The target was single-stranded DNA-binding protein from Enterococcus cecorum.

Target sequence: MISVHAVGRLTKNVELRYGGEQNRAVAVFYLACKRRAKEDKATFIRCVAFDKAAEILSQYTCKGAMLEVTGELIEESYLDQSNISRKYMQVIVDKFEMLESKETMEKRKQANNSKNYDYREVNTYEQPPLDGMSEFGYLENR

Starting minibinder sequence: GPLEEAKEELKRLIREQEGIDDEYYEFLAGEIDDARDEGDFEFVVREVSHLFSARVARAARRIFRRLRRALQ

Predicted structure:
């Protein structure tokens, strides 16, 4: 088991998806983590949250939010269209904490929306399950 | 060739996202550039589909389908 404890900022708003045989809530996101030395370069950590954690992240955080994440680093794989196994690393989130106050987060959300003029689309939580990957993911479940 | 054209299209799609930080873009563009073949490119398309909106995900998948047709 490889345990991870990371502090970093969300690179974008978290997209909520539903997928798999049990139609679980899933959120895939990156954290930009600053190195301990004097370093202007971030390390980007791929994270996956399930169920309640995914829902909370999608609803109560936004781009730039500072999070503390703990979880397990695992190697994951998928079959590509040619049935070749491809591998990647990710942190499966065990728990997280929002390190900024609710007021700060609300101001950040409003600043982000004002800058982009993007409203949350009415159908974002009605999007197809993680099956925008259906050719890539659901085929394996069928 | 078709793979390099697909890479450039995907990078443009991501670059056009409002509010994307330059450092994050360079990270993602590096992942795209490192794709050696159609299978590697499929992985980065999956990543984009997980990370961005449904609209962006659909556009990324369209790029991948076009690449697949070109490689037949």

Every structure and outcome described here was predicted by a model, not measured in an experiment.

The first variant changed L to A at position 51, in the binder's third helix, and was less likely to bind, by the model. L51 had rested against the target's V28 and Y30 while its backbone hydrogen-bonded to target K12. With alanine, the binder could not be placed reliably. Alanine can make the same backbone bond, so the missing hydrophobic bulk was the more probable cause.

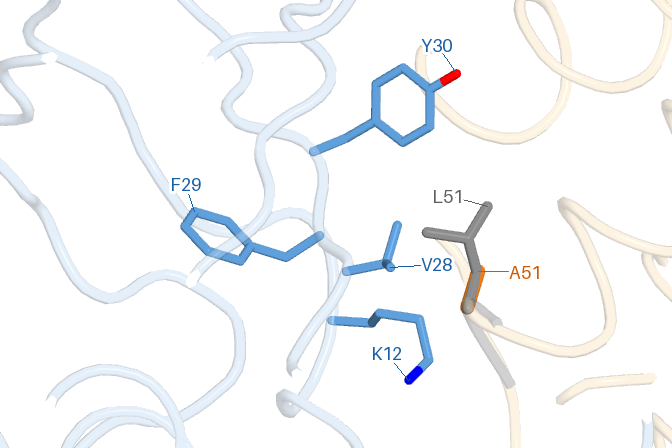
L to A at position 51 on the parent's pose, near target K12, V28, F29 and Y30, with the old side chain gray, the new one orange and target residues blue. Here and below, any dashes link polar atoms that lie close in one sampled model; the text follows the consensus of the predictions, so the two can differ.

The mutation E to T at position 23, in the second helix, was disfavored by the calculation. The binder's glutamate had hydrogen-bonded to the backbone of target A42 and lain against both A42 and F44. The variant had no dependable binding mode. Threonine is shorter and less suited to a helix, and it may have been unable to reach that backbone.

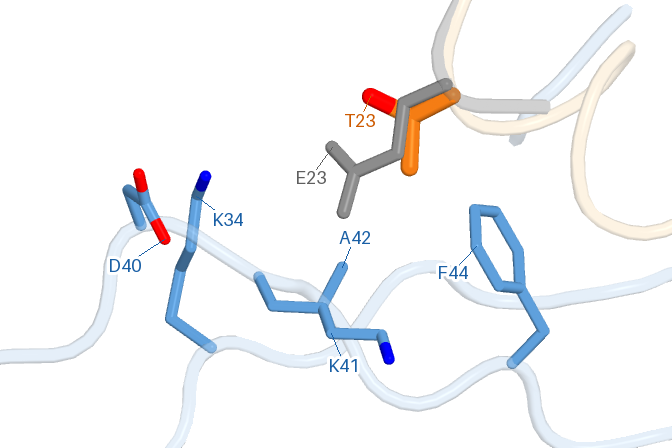
E to T at position 23 on the parent's pose, near target K41, A42 and F44.

Three mutations were made together: D to N at position 21, R to N at position 46 and R to P at position 55. The result was expected to be a weaker binder. In the parent, the binder's D21 and R55 had formed salt bridges with target K63 and E121, respectively, and its R46 had leaned on target Y78. The variant gave up all three charges, put a proline in the fourth helix and had no well-defined placement. The cost could not be assigned to any one mutation.

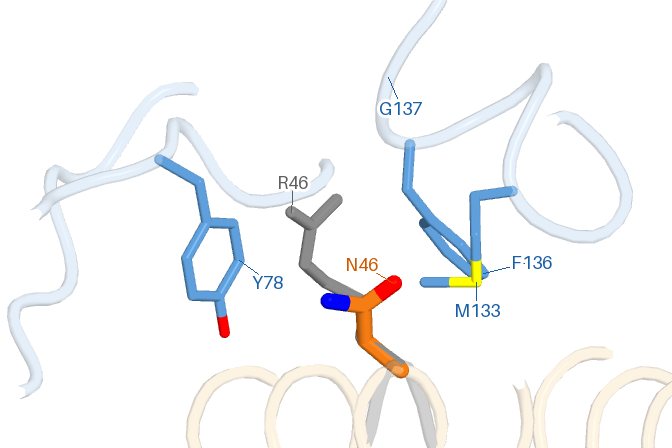
R to N at position 46 on the parent's pose, near target Y78, M133 and F136.

Changing Y to F at position 24, in the second helix, made a variant that was more likely to bind, by the model, and it became the parent. Both rings sat against the target's T11, Y30 and F44, and the salt bridges from binder D21 and R55 were actually lost. The contacts therefore did not explain the gain. One possibility was that this largely nonpolar site preferred a ring without a hydroxyl, which is costly to remove from water.

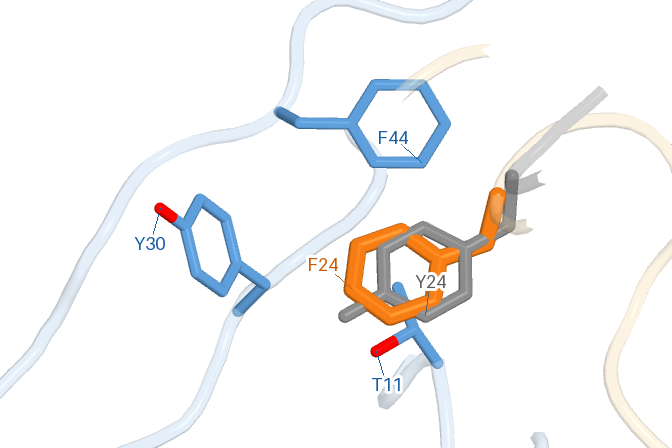
Y to F at position 24, beside target T11, Y30 and F44.

The next variant combined E to D at position 18, D to E at position 21 and F to H at position 24, and the calculation strongly disfavored it. Binder E18 had lacked a steady partner and D21 had only grazed target K63, whereas F24 had been seated on target T11, Y30 and F44. No reliable complex emerged. The more polar histidine ring was a natural suspect, but the two loop mutations could also have contributed.

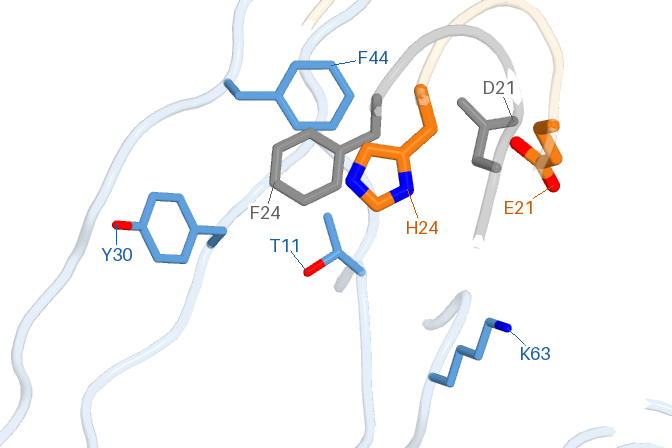
F to H at position 24 and D to E at position 21, with target T11, Y30, F44 and K63.

With R to A at position 61, in the fourth helix, the design was expected to be a stronger binder and became the new parent. The arginine had made no consistent contact with the target. The alanine met target F136, and the binder shifted its position. Removing a long, charged side chain may have let that aromatic ring approach the helix.

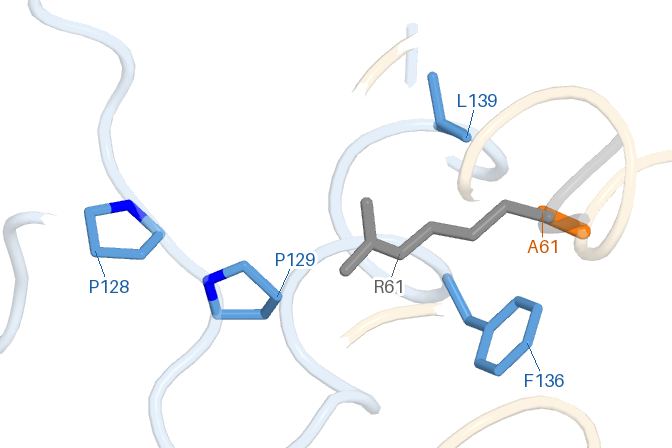
R to A at position 61, near target P128, P129, F136 and L139.

The calculation disfavored E to A at position 23. The glutamate's hydrogen bond to the backbone of target A42 disappeared, its contact with target F44 dwindled to a faint touch, and the binder moved. Because alanine is well suited to a helix, this result and the earlier threonine together suggested that the position needed glutamate's reach and hydrogen-bonding tip.

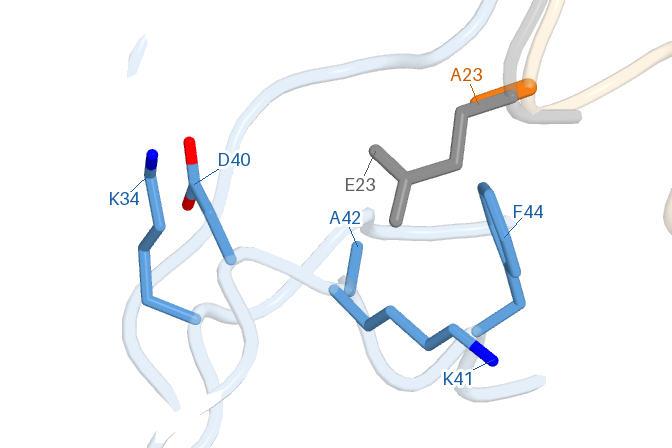
E to A at position 23, near target K41, A42 and F44.

A variant with F to V at position 24, V to L at position 45 and E to D at position 47 was much less likely to bind, by the model. Binder F24 had covered target T11, Y30 and F44, and V45 had touched target F136. Binder E47 had hydrogen-bonded to target Y30 and formed a salt bridge with the target's R46. The variant could not be positioned with confidence. Losing the ring and shortening the acid were both plausible causes, but the three mutations were not separated.

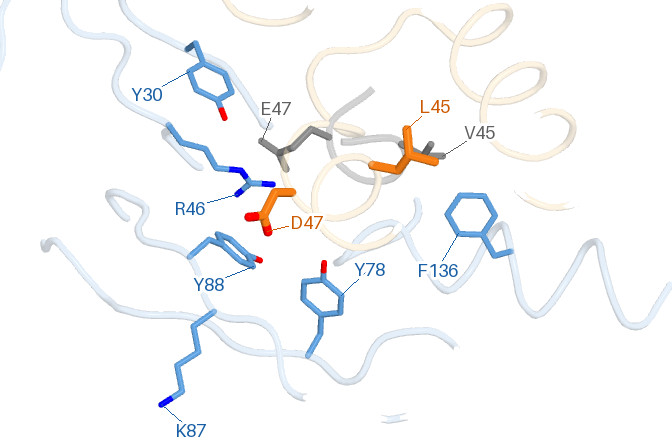
E to D at position 47 and V to L at position 45 on the parent's pose, near target Y30, R46, Y78 and F136.

Replacing A with R at position 54, in the fourth helix, left predicted binding about the same, and the parent was kept. Alanine had only brushed target R17 and E126. Arginine lay against R17, adding contact but bringing two positive charges together. As the binder shifted, its S53 gained a backbone hydrogen bond to target R17, while its E23 lost the bond to target A42. These gains and losses may have canceled.

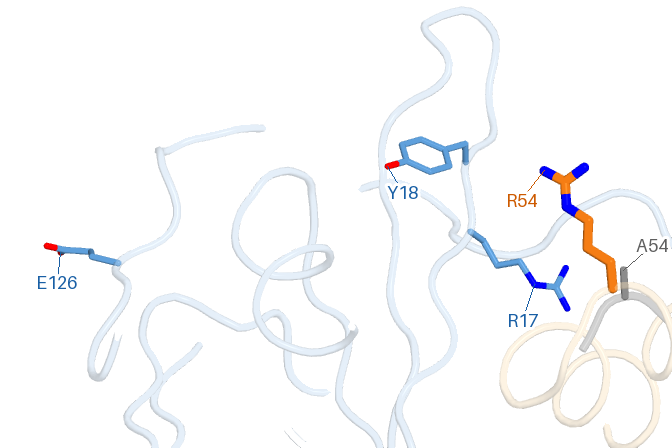
A to R at position 54, near target R17, Y18 and E126.

R to V at position 46, in the third helix, gave what was expected to be a weaker binder. The binder's arginine had lain on target Y78 and hydrogen-bonded to the backbone of target D131. Valine touched target M133 and F136 instead. In the shifted complex, binder D37 gained a salt bridge to target R86, and binder E47 and L51 gained contacts with target Y30 and F29, respectively, although E47 no longer lay against target R46. The new contacts apparently did not make up for those lost.

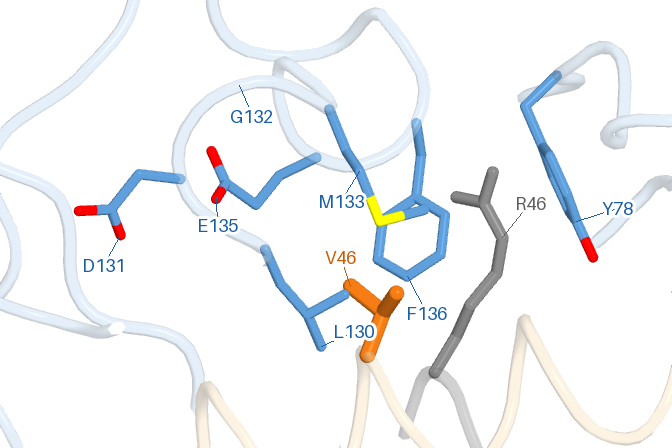
R to V at position 46, near target Y78, D131, M133 and F136.

The mutation F to L at position 24 was strongly disfavored by the calculation. Where phenylalanine had fitted against target T11, Y30 and F44, leucine left the binder without a dependable placement. Hydrophobicity alone thus seemed insufficient, and the two aromatic target residues probably called for a broad, flat ring.

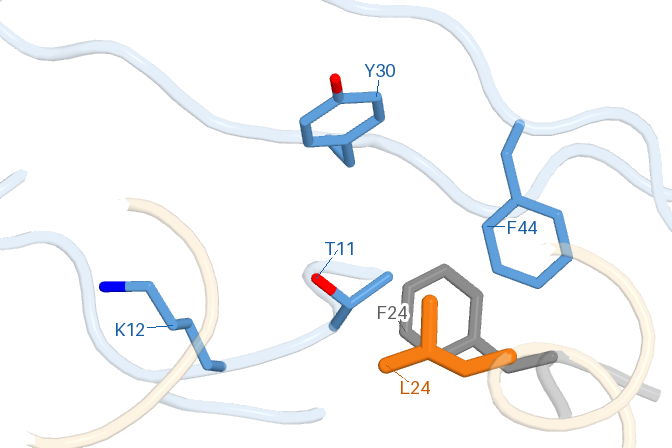
F to L at position 24, beside target T11, K12, Y30 and F44.

A variant with R to K at position 46 was less likely to bind, by the model. Lysine kept the charge but scarcely reached target Y78 and made no bond to the backbone of target D131. Elsewhere, binder D37 paired with target R86, but binder R36 also came close to that positive charge. Taken with the valine result, this suggested that arginine's length and flat guanidinium group mattered more than charge alone.

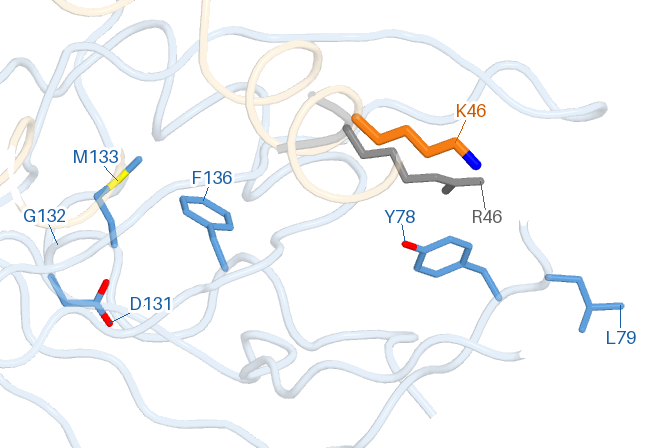
R to K at position 46, near target Y78, D131 and F136.

With G to T at position 19, in the loop before the second helix, the design was expected to be a much weaker binder. Glycine had made only glancing contact with target T11, K12 and K63, yet the variant had no reliable binding mode. The contacts offered little explanation. Threonine branches right next to the backbone and may have strained or crowded the loop.

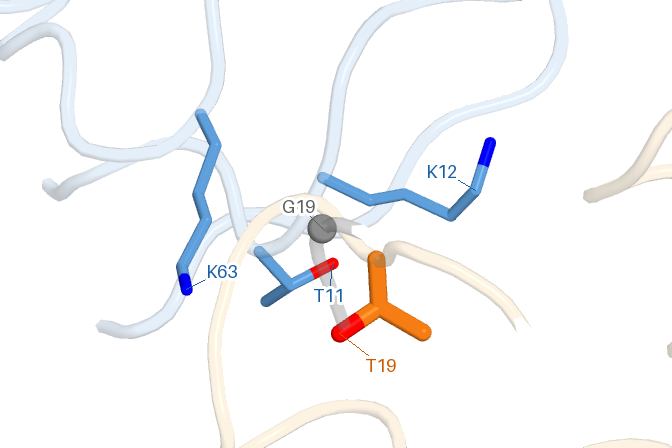
G to T at position 19 on the parent's pose, near target T11, K12 and K63.

The calculation strongly disfavored F to Y at position 24, which restored the starting residue. Tyrosine kept the contacts with target T11, Y30 and F44 and added a hydrogen bond to T11. Binder D21 and D37 also gained salt bridges to target K63 and R86, respectively, and binder F43 gained a backbone bond to target Y78. These additions did not account for the outcome, which nevertheless agreed with the earlier preference for a ring without a hydroxyl.

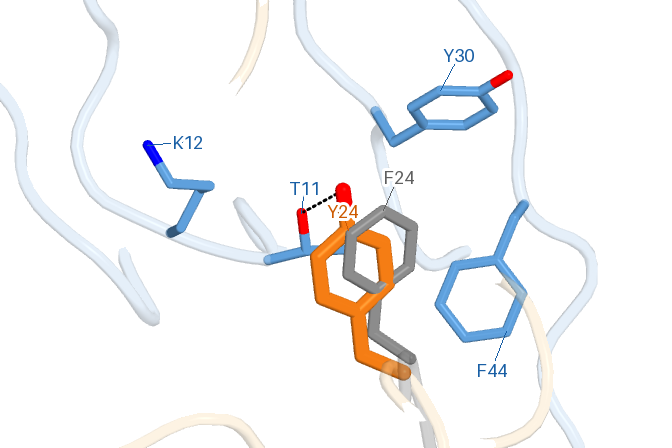
F to Y at position 24, beside target T11, K12, Y30 and F44.

Changing H to V at position 50, in the third helix, was favored by the calculation, and this variant became the parent. Histidine had touched target V28 and G132 and hydrogen-bonded to target R46 and the G132 backbone. Valine kept only the V28 contact, while binder E18 and D21 settled against target Y117 and T11, respectively. A small nonpolar side chain may have matched V28 well enough to outweigh the lost hydrogen bonds.

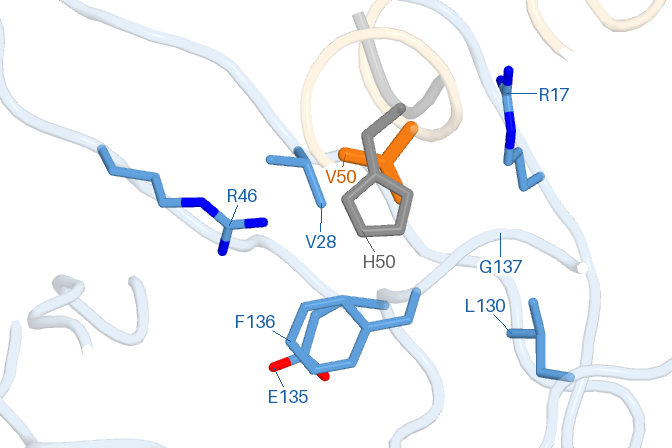
H to V at position 50, near target R17, V28 and R46.

The next variant carried I to V at position 20, Y to K at position 25 and A to R at position 54. It was much more likely to bind, by the model, and became the parent. In the loop, I20 had only skimmed target T11, K12 and K63, whereas V20 rested on K12. Binder position 25 had no steady contact before or after, and R54 sat near the like charge of target R17. The binder shifted, and its E18 left target Y117. Arginine at position 54 had been neutral alone in an earlier parent, which hinted at the other mutations or the combination, but none could be credited individually.

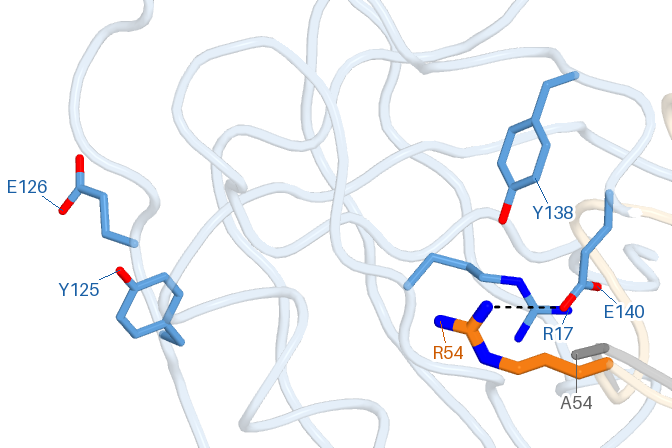
A to R at position 54, near target R17, Y125 and E126.

G to Q at position 19 made little difference to the calculation, so the parent stayed. Like glycine, glutamine only brushed target T11, K12, N13 and K63. It added a light touch on target N112, while binder F27 lost contact with target Y30. Glycine was therefore not essential in this parent, and the earlier result with threonine may have reflected its branched shape or the different surrounding sequence.

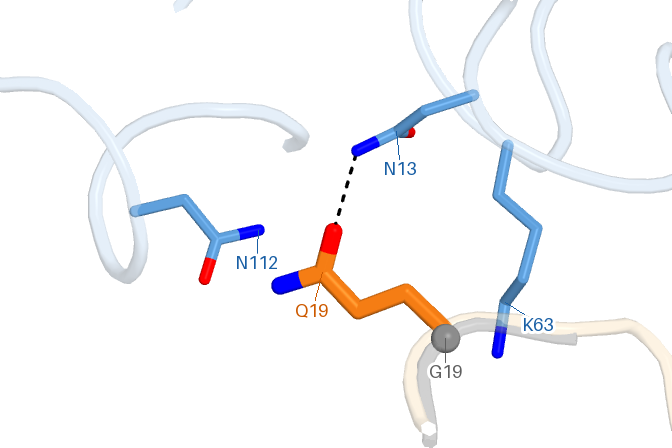
G to Q at position 19, near target N13, K63 and N112.

A variant with R to Q at position 62, in the fourth helix, was about as likely to bind as the parent, by the model, and was not carried forward. Neither side chain made a lasting contact with the target, which probably explained why removing the charge mattered so little.

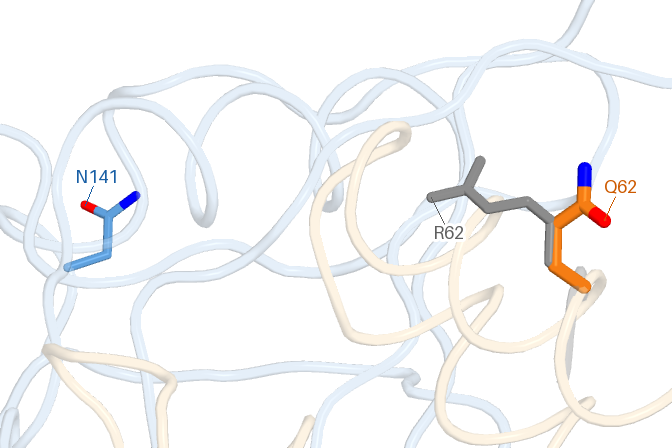
R to Q at position 62, near target N141.

The best design overall carried V20, F24, K25, V50, R54 and A61 in place of the starting residues. It was expected to be a much stronger binder than the starting design, and its interface was predicted with confidence.

Final minibinder sequence: GPLEEAKEELKRLIREQEGVDDEFKEFLAGEIDDARDEGDFEFVVREVSVLFSRRVARAAARIFRRLRRALQ

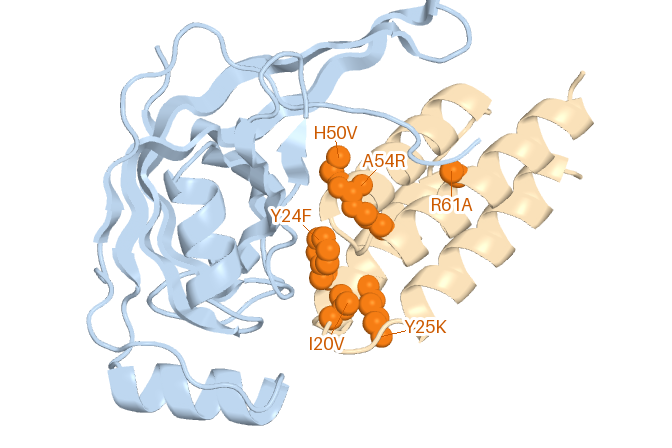
The whole final complex, with the target pale blue, the binder pale orange and side chains that differ from the start as orange spheres.

The predictions favored a binder that covered the target's exposed strand residues with well-fitted nonpolar side chains. Phenylalanine at binder position 24 suited target T11, Y30 and F44, with binder F27 alongside. Leucine at position 51 and valine at position 50 covered target V28, and binder F43, which was never varied, lay on target Y78 and Y88. The calculation also preferred long polar side chains at two binder positions: glutamate at 23, reaching the target's A42 backbone, and arginine at 46, lying on target Y78. In the final model, binder E47 engaged target Y30 and R46, and binder D37 and D40 paired with target R86, though none of these acids was tested alone.

Alanine was favored over arginine at binder position 61, while arginine at 54 and glutamine at 19 or 62 were tolerated. The predictions argued against tyrosine or leucine at position 24, threonine at 19, and shorter side chains at 23, 46 and 51. Extra hydrogen bonds and salt bridges did not reliably improve predicted binding, which seemed to depend more on the shape and polarity of each side chain at its site.